# A minibinder against adenylyl-sulfate kinase

On adenylyl-sulfate kinase from Bacteroidota, a 64-residue helical minibinder covers a surface of helices, loops and a short stretch of strand, where charged and hydrophobic side chains lie close together.

Target sequence: MSETGYRQIMEKRFGQKARVIWLTGLPCSGKTTLGAGLEKALLDQGFHVRLLDGDVTRRGLCSDLGFSAIDREENIRRVAEISKLFVESGIITINAFITPTERLRKLALNIIGSDNLVSVFVNAPVEVCEARDVKGMYRKARRGEISDFTGVSAPFEIPQNPDYEIETTSKAPEQNIAELLGFIVPKIKFEA

Starting binder: MTEEEIRELLEELVEEYGNGNDIDLDELVEIAEAGIDDPEVLYDYSGTKYQKILTQFWKELVNN

Computed backbone of the complex, before any changes:
């Protein structure tokens, strides 16, 4: 059976169009909370969906990886590959990962395919995200007090062409979930 | 893990992987606790004197 044929059978069986919904955002932007809320809402509507985030994947799929730049790339590569398998099986994934650079986003896109990927930028002002700064480490690095701290100043490149941008700081989490749901559901409904 | 268990493990890892660096254990405990809540935080310490210690800490946490 062809992969296209198998996926079509499974999408019909599940009543959905499989997609990878990739949430990108700064640390503490609320992307994992938003992803979990989206997962619950889609499950409540009868969709077959699975949230993949750093915690879930680090406890199994990527438990052998450290936190180097090379390890981050491999983490994203593995997540993209497993997401591709889910889509080919007719299942929707929600991926909640910082994905800080266009290089990492292109890696994921090349594996998943543009027809399967729905990219969402979870936009929170950097000031809000820096409020999760552990013991002022970002402040110390910005003041030059930690000379060996190369990862703190690593840039987060603003996504240039997301399929959707959601600003999360001006409204309650429930309103953010409802907004994103309104964008996502039309893309995953099965057209009989 | 309790904070005391986290601290004890980090003390051992500093001895083994600290490589003679001046390491603030209280700071390291707070970083580790933040990483337990959100492991993507730990990427921010890549290339620092904490990197190897935090990598080993995480491996102990998830593989035990």

All structures and outcomes here are computed, and none rests on a binding measurement. Each mutant is made from and compared with the parent, the best design up to that point.

## Val41 to Leu, Tyr43 to Glu, Tyr45 to Phe

In binder helix 3, Val41 has no steady partner, Tyr43 hydrogen-bonds to target Arg58 and rests against Phe67 and Arg72, and Tyr45 touches target Met137. Relative to the parent, the three substitutions are predicted to disfavor complex formation. No reliable pose emerges, and no single substitution can be blamed.

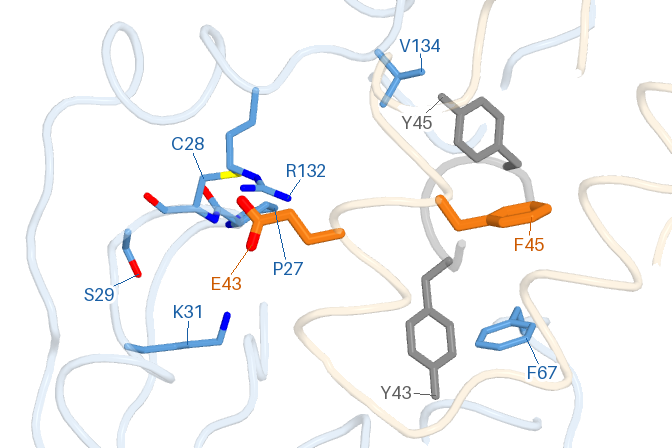
Tyr43 to Glu and Tyr45 to Phe, overlaid on the parent's pose, with old side chains gray, new ones orange and target residues, including Pro27, Lys31 and Phe67, blue. Here and below, any dashes link polar atoms that lie close in one sampled model; some don't hold up in repeat predictions, and the text doesn't count them.

## Val41 to Leu, Ser46 to Ile

Val41 to Leu now accompanies a change at Ser46, a binder loop residue that grazes target Phe67, Ser68 and Ala69. Predicted binding comes out weaker than for the parent. The binder's placement is uncertain, so contacts offer no explanation.

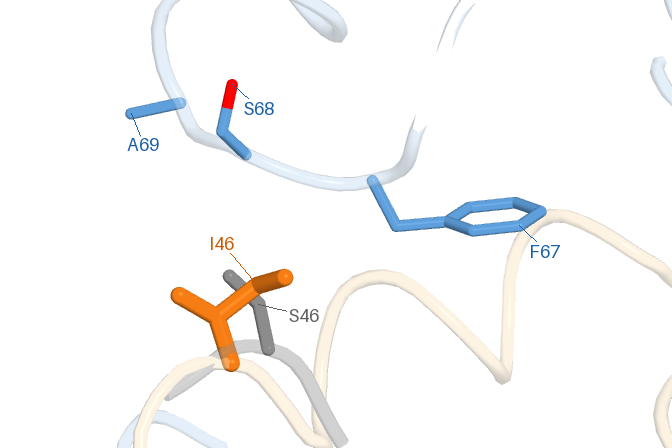
Ser46 to Ile beside target Phe67, Ser68 and Ala69.

## Ser46 to Ile, Gln51 to Glu

The same loop substitution is paired with one at Gln51, in binder helix 4, which brushes target Ser68. The mutant is expected to hold the target more loosely than the parent does. Ile46 lies against target Phe67, while Glu51 finds no lasting partner. Isoleucine is common to this loss and the previous one, suggesting that the loop suits a small polar residue.

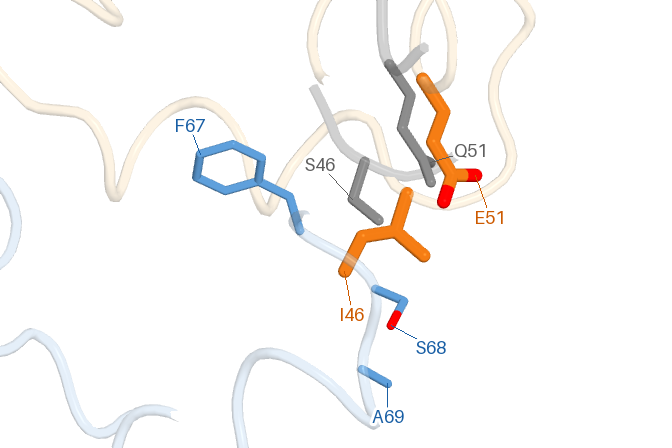
Ser46 to Ile and Gln51 to Glu with target Phe67, Ser68 and Ala69.

## Thr55 to Ile, Trp58 to Leu

In binder helix 4, Thr55 skims target Gly66 and Phe67, and Trp58 lies against target Arg58 and Phe67. The predicted effect on binding is strongly unfavorable, and no dependable pose remains. Leucine probably cannot replace the broad ring that tryptophan offers these partners, although Ile55 may contribute.

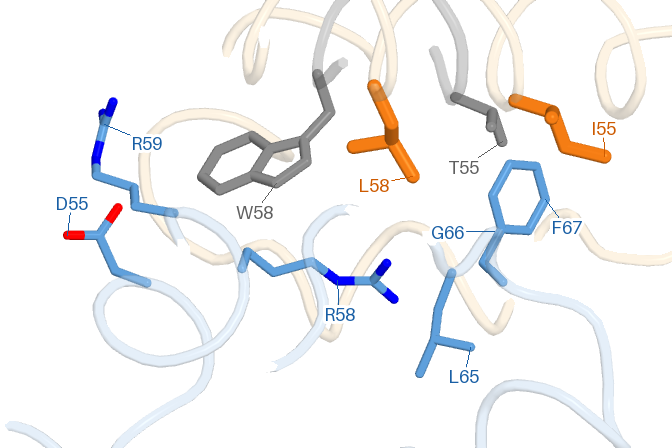
Trp58 to Leu and Thr55 to Ile with target Arg58, Gly66 and Phe67.

## Glu27 to Asp, Pro39 to Asn

Glu27, in binder helix 2, just reaches target Lys140, while Pro39 starts helix 3 against target Gly54, Asp55, Arg58 and Phe67. In the model, the pair seems to disfavor complex formation greatly. The pose is unresolved. Proline's loss is the likelier cause, since its rigid ring both fits the surface and suits a helix's first turn.

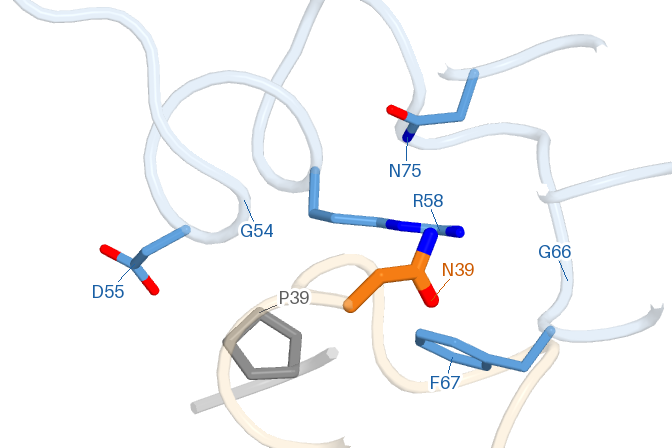
Pro39 to Asn, overlaid on the parent's pose, with target Gly54, Asp55, Arg58 and Phe67.

## Val41 to Leu, Gln51 to Glu, Thr55 to Ser

Binder Val41 lacks a steady contact, and Gln51 and Thr55 only graze the target loop from Gly66 to Ser68. Computed binding comes out far stronger than for the parent, and this mutant becomes the new parent.

Leu41 reaches target Pro27 and Phe149, Glu51 settles against target Phe67 and Ser68, and Ser55 meets target Gly66 and hydrogen-bonds to the Phe67 backbone. Binder Lys59 and Val62 also gain contacts along target Ser63 to Leu65. The smaller serine may let helix 4 approach the loop while the longer leucine reaches a hydrophobic patch, but no substitution is tested alone.

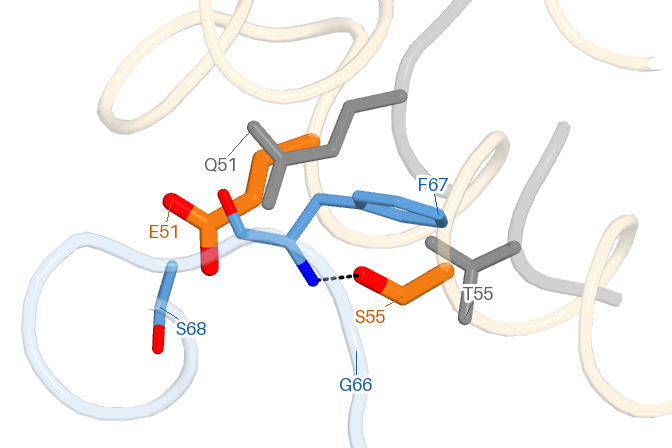
Thr55 to Ser and Gln51 to Glu with target Gly66, Phe67 and Ser68.

## Glu40 to Ile, Tyr43 to Leu, Asn63 to His

Glu40, in binder helix 3, forms a salt bridge with target Lys31, touches Phe97 and Ile98, and hydrogen-bonds to the Ile98 backbone. Binder Tyr43 rests on target Phe67 and Arg72, and Asn63, in helix 4, hydrogen-bonds to target Ser63. After these substitutions, the binder is predicted to hold on much more loosely, with no settled pose. Isoleucine can make neither of glutamate's polar interactions, which plausibly explains part of the loss.

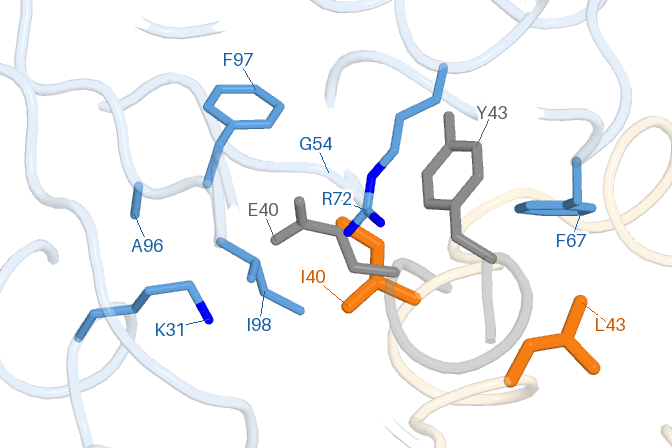
Tyr43 to Leu and Glu40 to Ile, overlaid on the parent's pose, with target Lys31, Phe67, Arg72 and Ile98.

## Trp58 to Tyr, Asn63 to Leu

Binder Trp58 covers target Arg58 and Phe67 and hydrogen-bonds to the arginine's backbone, while Asn63 bonds to target Ser63. The computed effect on binding is highly unfavorable. The mutant cannot be placed reliably. Leucine has no polar group, and tyrosine may not reproduce the area or bonding geometry of tryptophan.

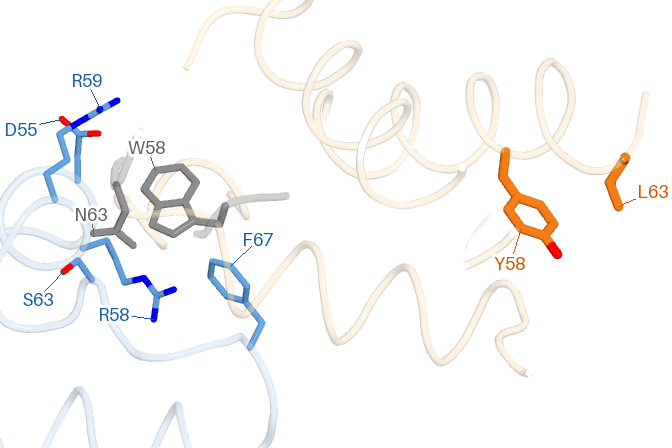
Trp58 to Tyr and Asn63 to Leu, overlaid on the parent's pose, with target Arg58, Ser63 and Phe67.

## Glu40 to Asp, Glu51 to Tyr, Lys59 to Phe

Binder Glu40 links target Lys31 and Ile98, Glu51 touches target Phe67 and Ser68, and Lys59, in helix 4, contacts target Leu65 and the Asp64 backbone. Relative to the parent, these changes are predicted to disfavor complex formation strongly. No clear pose results. Aspartate keeps the charge but may be too short to reach both partners, and either new ring could also interfere.

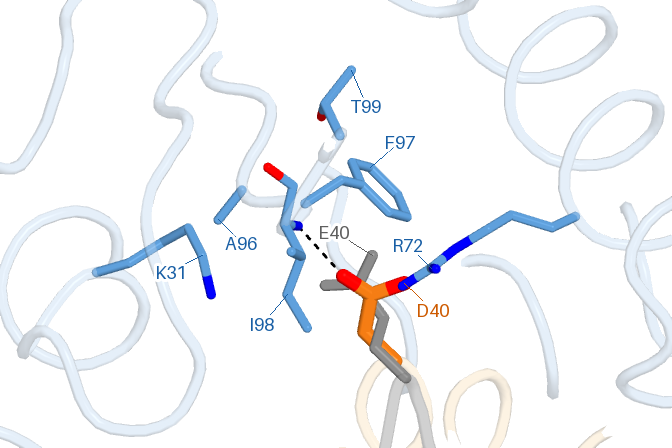
Glu40 to Asp with target Lys31, Phe97 and Ile98.

## Pro39 to Glu, Ser46 to Asn

Binder Pro39 sits against target Asp55 and its neighbors, while Ser46 touches target Ser68 and hydrogen-bonds to the Ala69 backbone. Modelled binding comes out far weaker, without a trustworthy pose. A carboxylate near target Asp55 is probably repelled, and asparagine may fit the serine's site poorly.

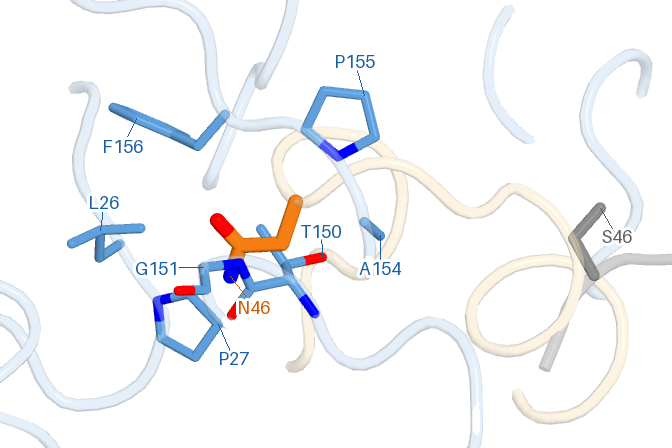
Ser46 to Asn, overlaid on the parent's pose, with target Leu26, Pro27, Thr150 and Phe156.

## Asp37 to Ala, Pro39 to Asp, Leu42 to Ile

Asp37, in binder helix 2, forms a salt bridge with target Lys135. In helix 3, Pro39 meets the patch around target Asp55, and Leu42 leans on target Phe67. The mutant is expected to hold on far more loosely than the parent, and its position is undefined. Proline's replacement is again suspect, though the missing salt bridge and altered branching may also matter.

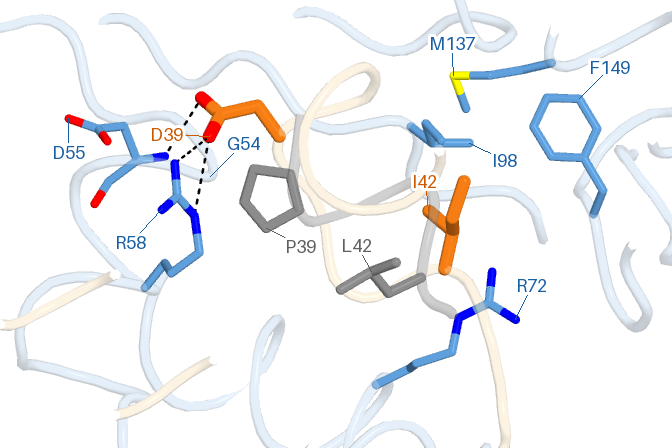
Pro39 to Asp and Leu42 to Ile with target Gly54, Asp55, Arg58 and Ile98.

## Glu51 to Asp, Leu54 to Asn

In binder helix 4, Glu51 lies on target Phe67 and Ser68, and Leu54 lightly touches the same phenylalanine. The predicted effect on binding is very unfavorable. Neither new residue keeps a steady contact, binder Leu41, Ser55 and Lys59 lose interactions, and Glu27 comes near the like-charged target Glu145. The shorter acid and the loss of a hydrophobic residue may unsettle helix 4.

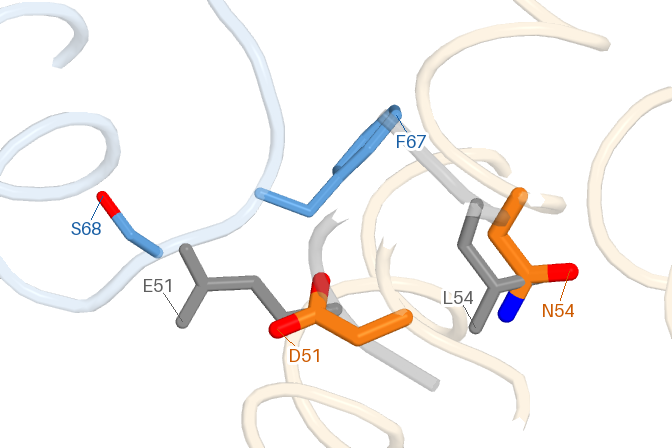
Glu51 to Asp and Leu54 to Asn with target Phe67 and Ser68.

## Glu33 to Lys, Tyr43 to Glu

Glu33, in binder helix 2, has no steady target partner, while Tyr43 rests on target Phe67 and Arg72. Relative to the parent, the pair is predicted to favor complex formation, and both substitutions are carried forward.

Glu43 preserves that packing and adds salt bridges to target Arg58 and Arg72. Elsewhere, binder Ile36 gains a backbone hydrogen bond to target Arg59, while Leu41 leaves target Pro27. Lys33 makes no steady contact, so pairing with the arginines is the likely source of the gain. Glu43 also appears in the first, less favorable mutant, a reminder that a combination's result need not apply to each member.

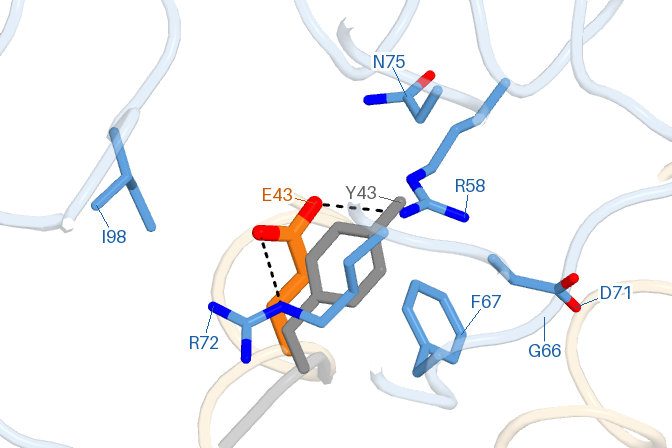
Tyr43 to Glu with target Arg58, Phe67 and Arg72.

## Asp37 to Thr, Glu40 to Lys, Glu51 to Asn

Binder Asp37 and Glu40 pair with target Lys135 and Lys31, respectively, and Glu51 touches target Phe67 and Ser68. Predicted binding comes out much weaker than for the parent. No convincing pose is found. Both lysines lose their acidic partners, and the new Lys40 probably repels target Lys31.

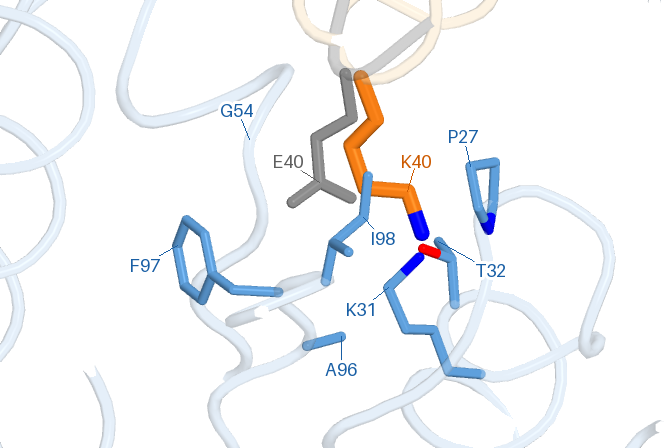
Glu40 to Lys, overlaid on the parent's pose, with target Lys31, Phe97 and Ile98.

## Glu43 to Tyr, Asn63 to Leu

Binder Glu43 bridges target Arg58 and Arg72, and Asn63 hydrogen-bonds to target Ser63. After these substitutions, the modelled binder holds on more loosely than the parent. Tyr43 keeps the packing without the salt bridges, and Leu63 has no steady partner. Lost polar interactions at either site could account for the decline.

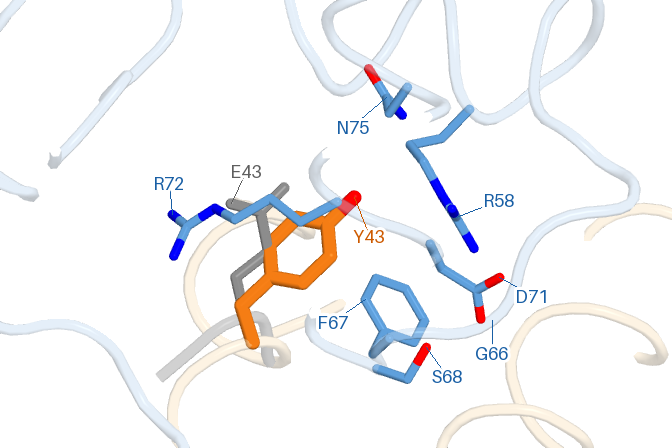
Glu43 to Tyr with target Arg58, Phe67 and Arg72.

## Ile36 to Val, Asp38 to Gln, Glu40 to Arg

Ile36, in binder helix 2, bonds through its backbone to target Arg59, loop residue Asp38 grazes target Pro27, and Glu40 engages target Lys31, Phe97 and Ile98. The computed effect on binding is strongly unfavorable. The binder shifts: Val36 keeps the backbone bond, Gln38 touches target Asp55, and Arg40 hydrogen-bonds to target Thr32 and forms a salt bridge with Asp55. These new contacts apparently cannot replace those of glutamate.

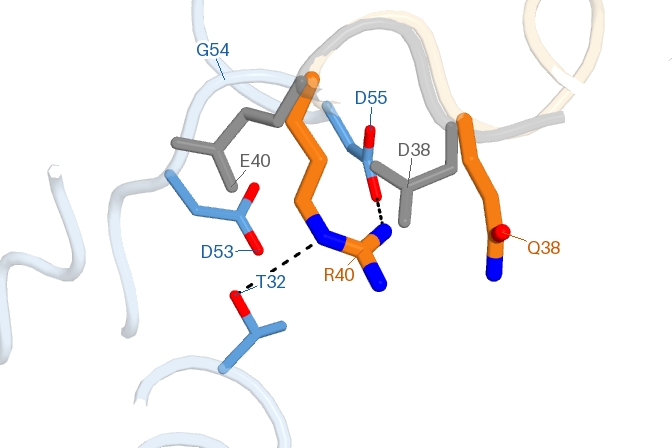
Glu40 to Arg and Asp38 to Gln, with the parent overlaid on the new pose, beside target Thr32, Gly54 and Asp55.

## What the target wants from a binder

The best design carries Glu33 to Lys, Val41 to Leu, Tyr43 to Glu, Gln51 to Glu and Thr55 to Ser. It is predicted to bind far better than the starting binder, through a confidently modelled interface.

Final binder: MTEEEIRELLEELVEEYGNGNDIDLDELVEIAKAGIDDPELLEDYSGTKYEKILSQFWKELVNN

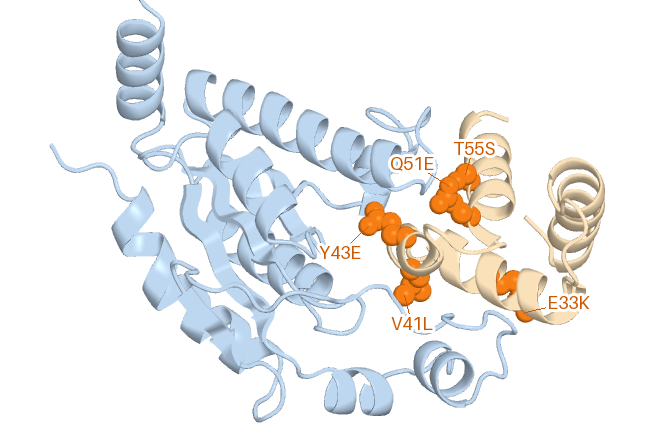
The final complex, with the target pale blue, the binder pale orange and side chains that differ from the start as orange spheres.

The predictions favor acidic binder residues facing the target's basic ones: Asp37 at Lys135, Glu40 at Lys31, and Glu43 between Arg58 and Arg72. They also favor surrounding target Phe67 with binder Leu42, the broad ring of Trp58 and the full length of Glu51. Small hydroxyl side chains at binder positions 46 and 55 bond to that loop's backbone, while Pro39 fits against target Asp55 and Arg58, and Asn63 bonds to target Ser63.

The predictions argue against replacing binder Pro39 or Trp58, shortening Glu40 or removing or reversing its charge, shortening Glu51, enlarging Ser46, and giving up Asn63. Because every mutant combines substitutions, each of these preferences remains an inference.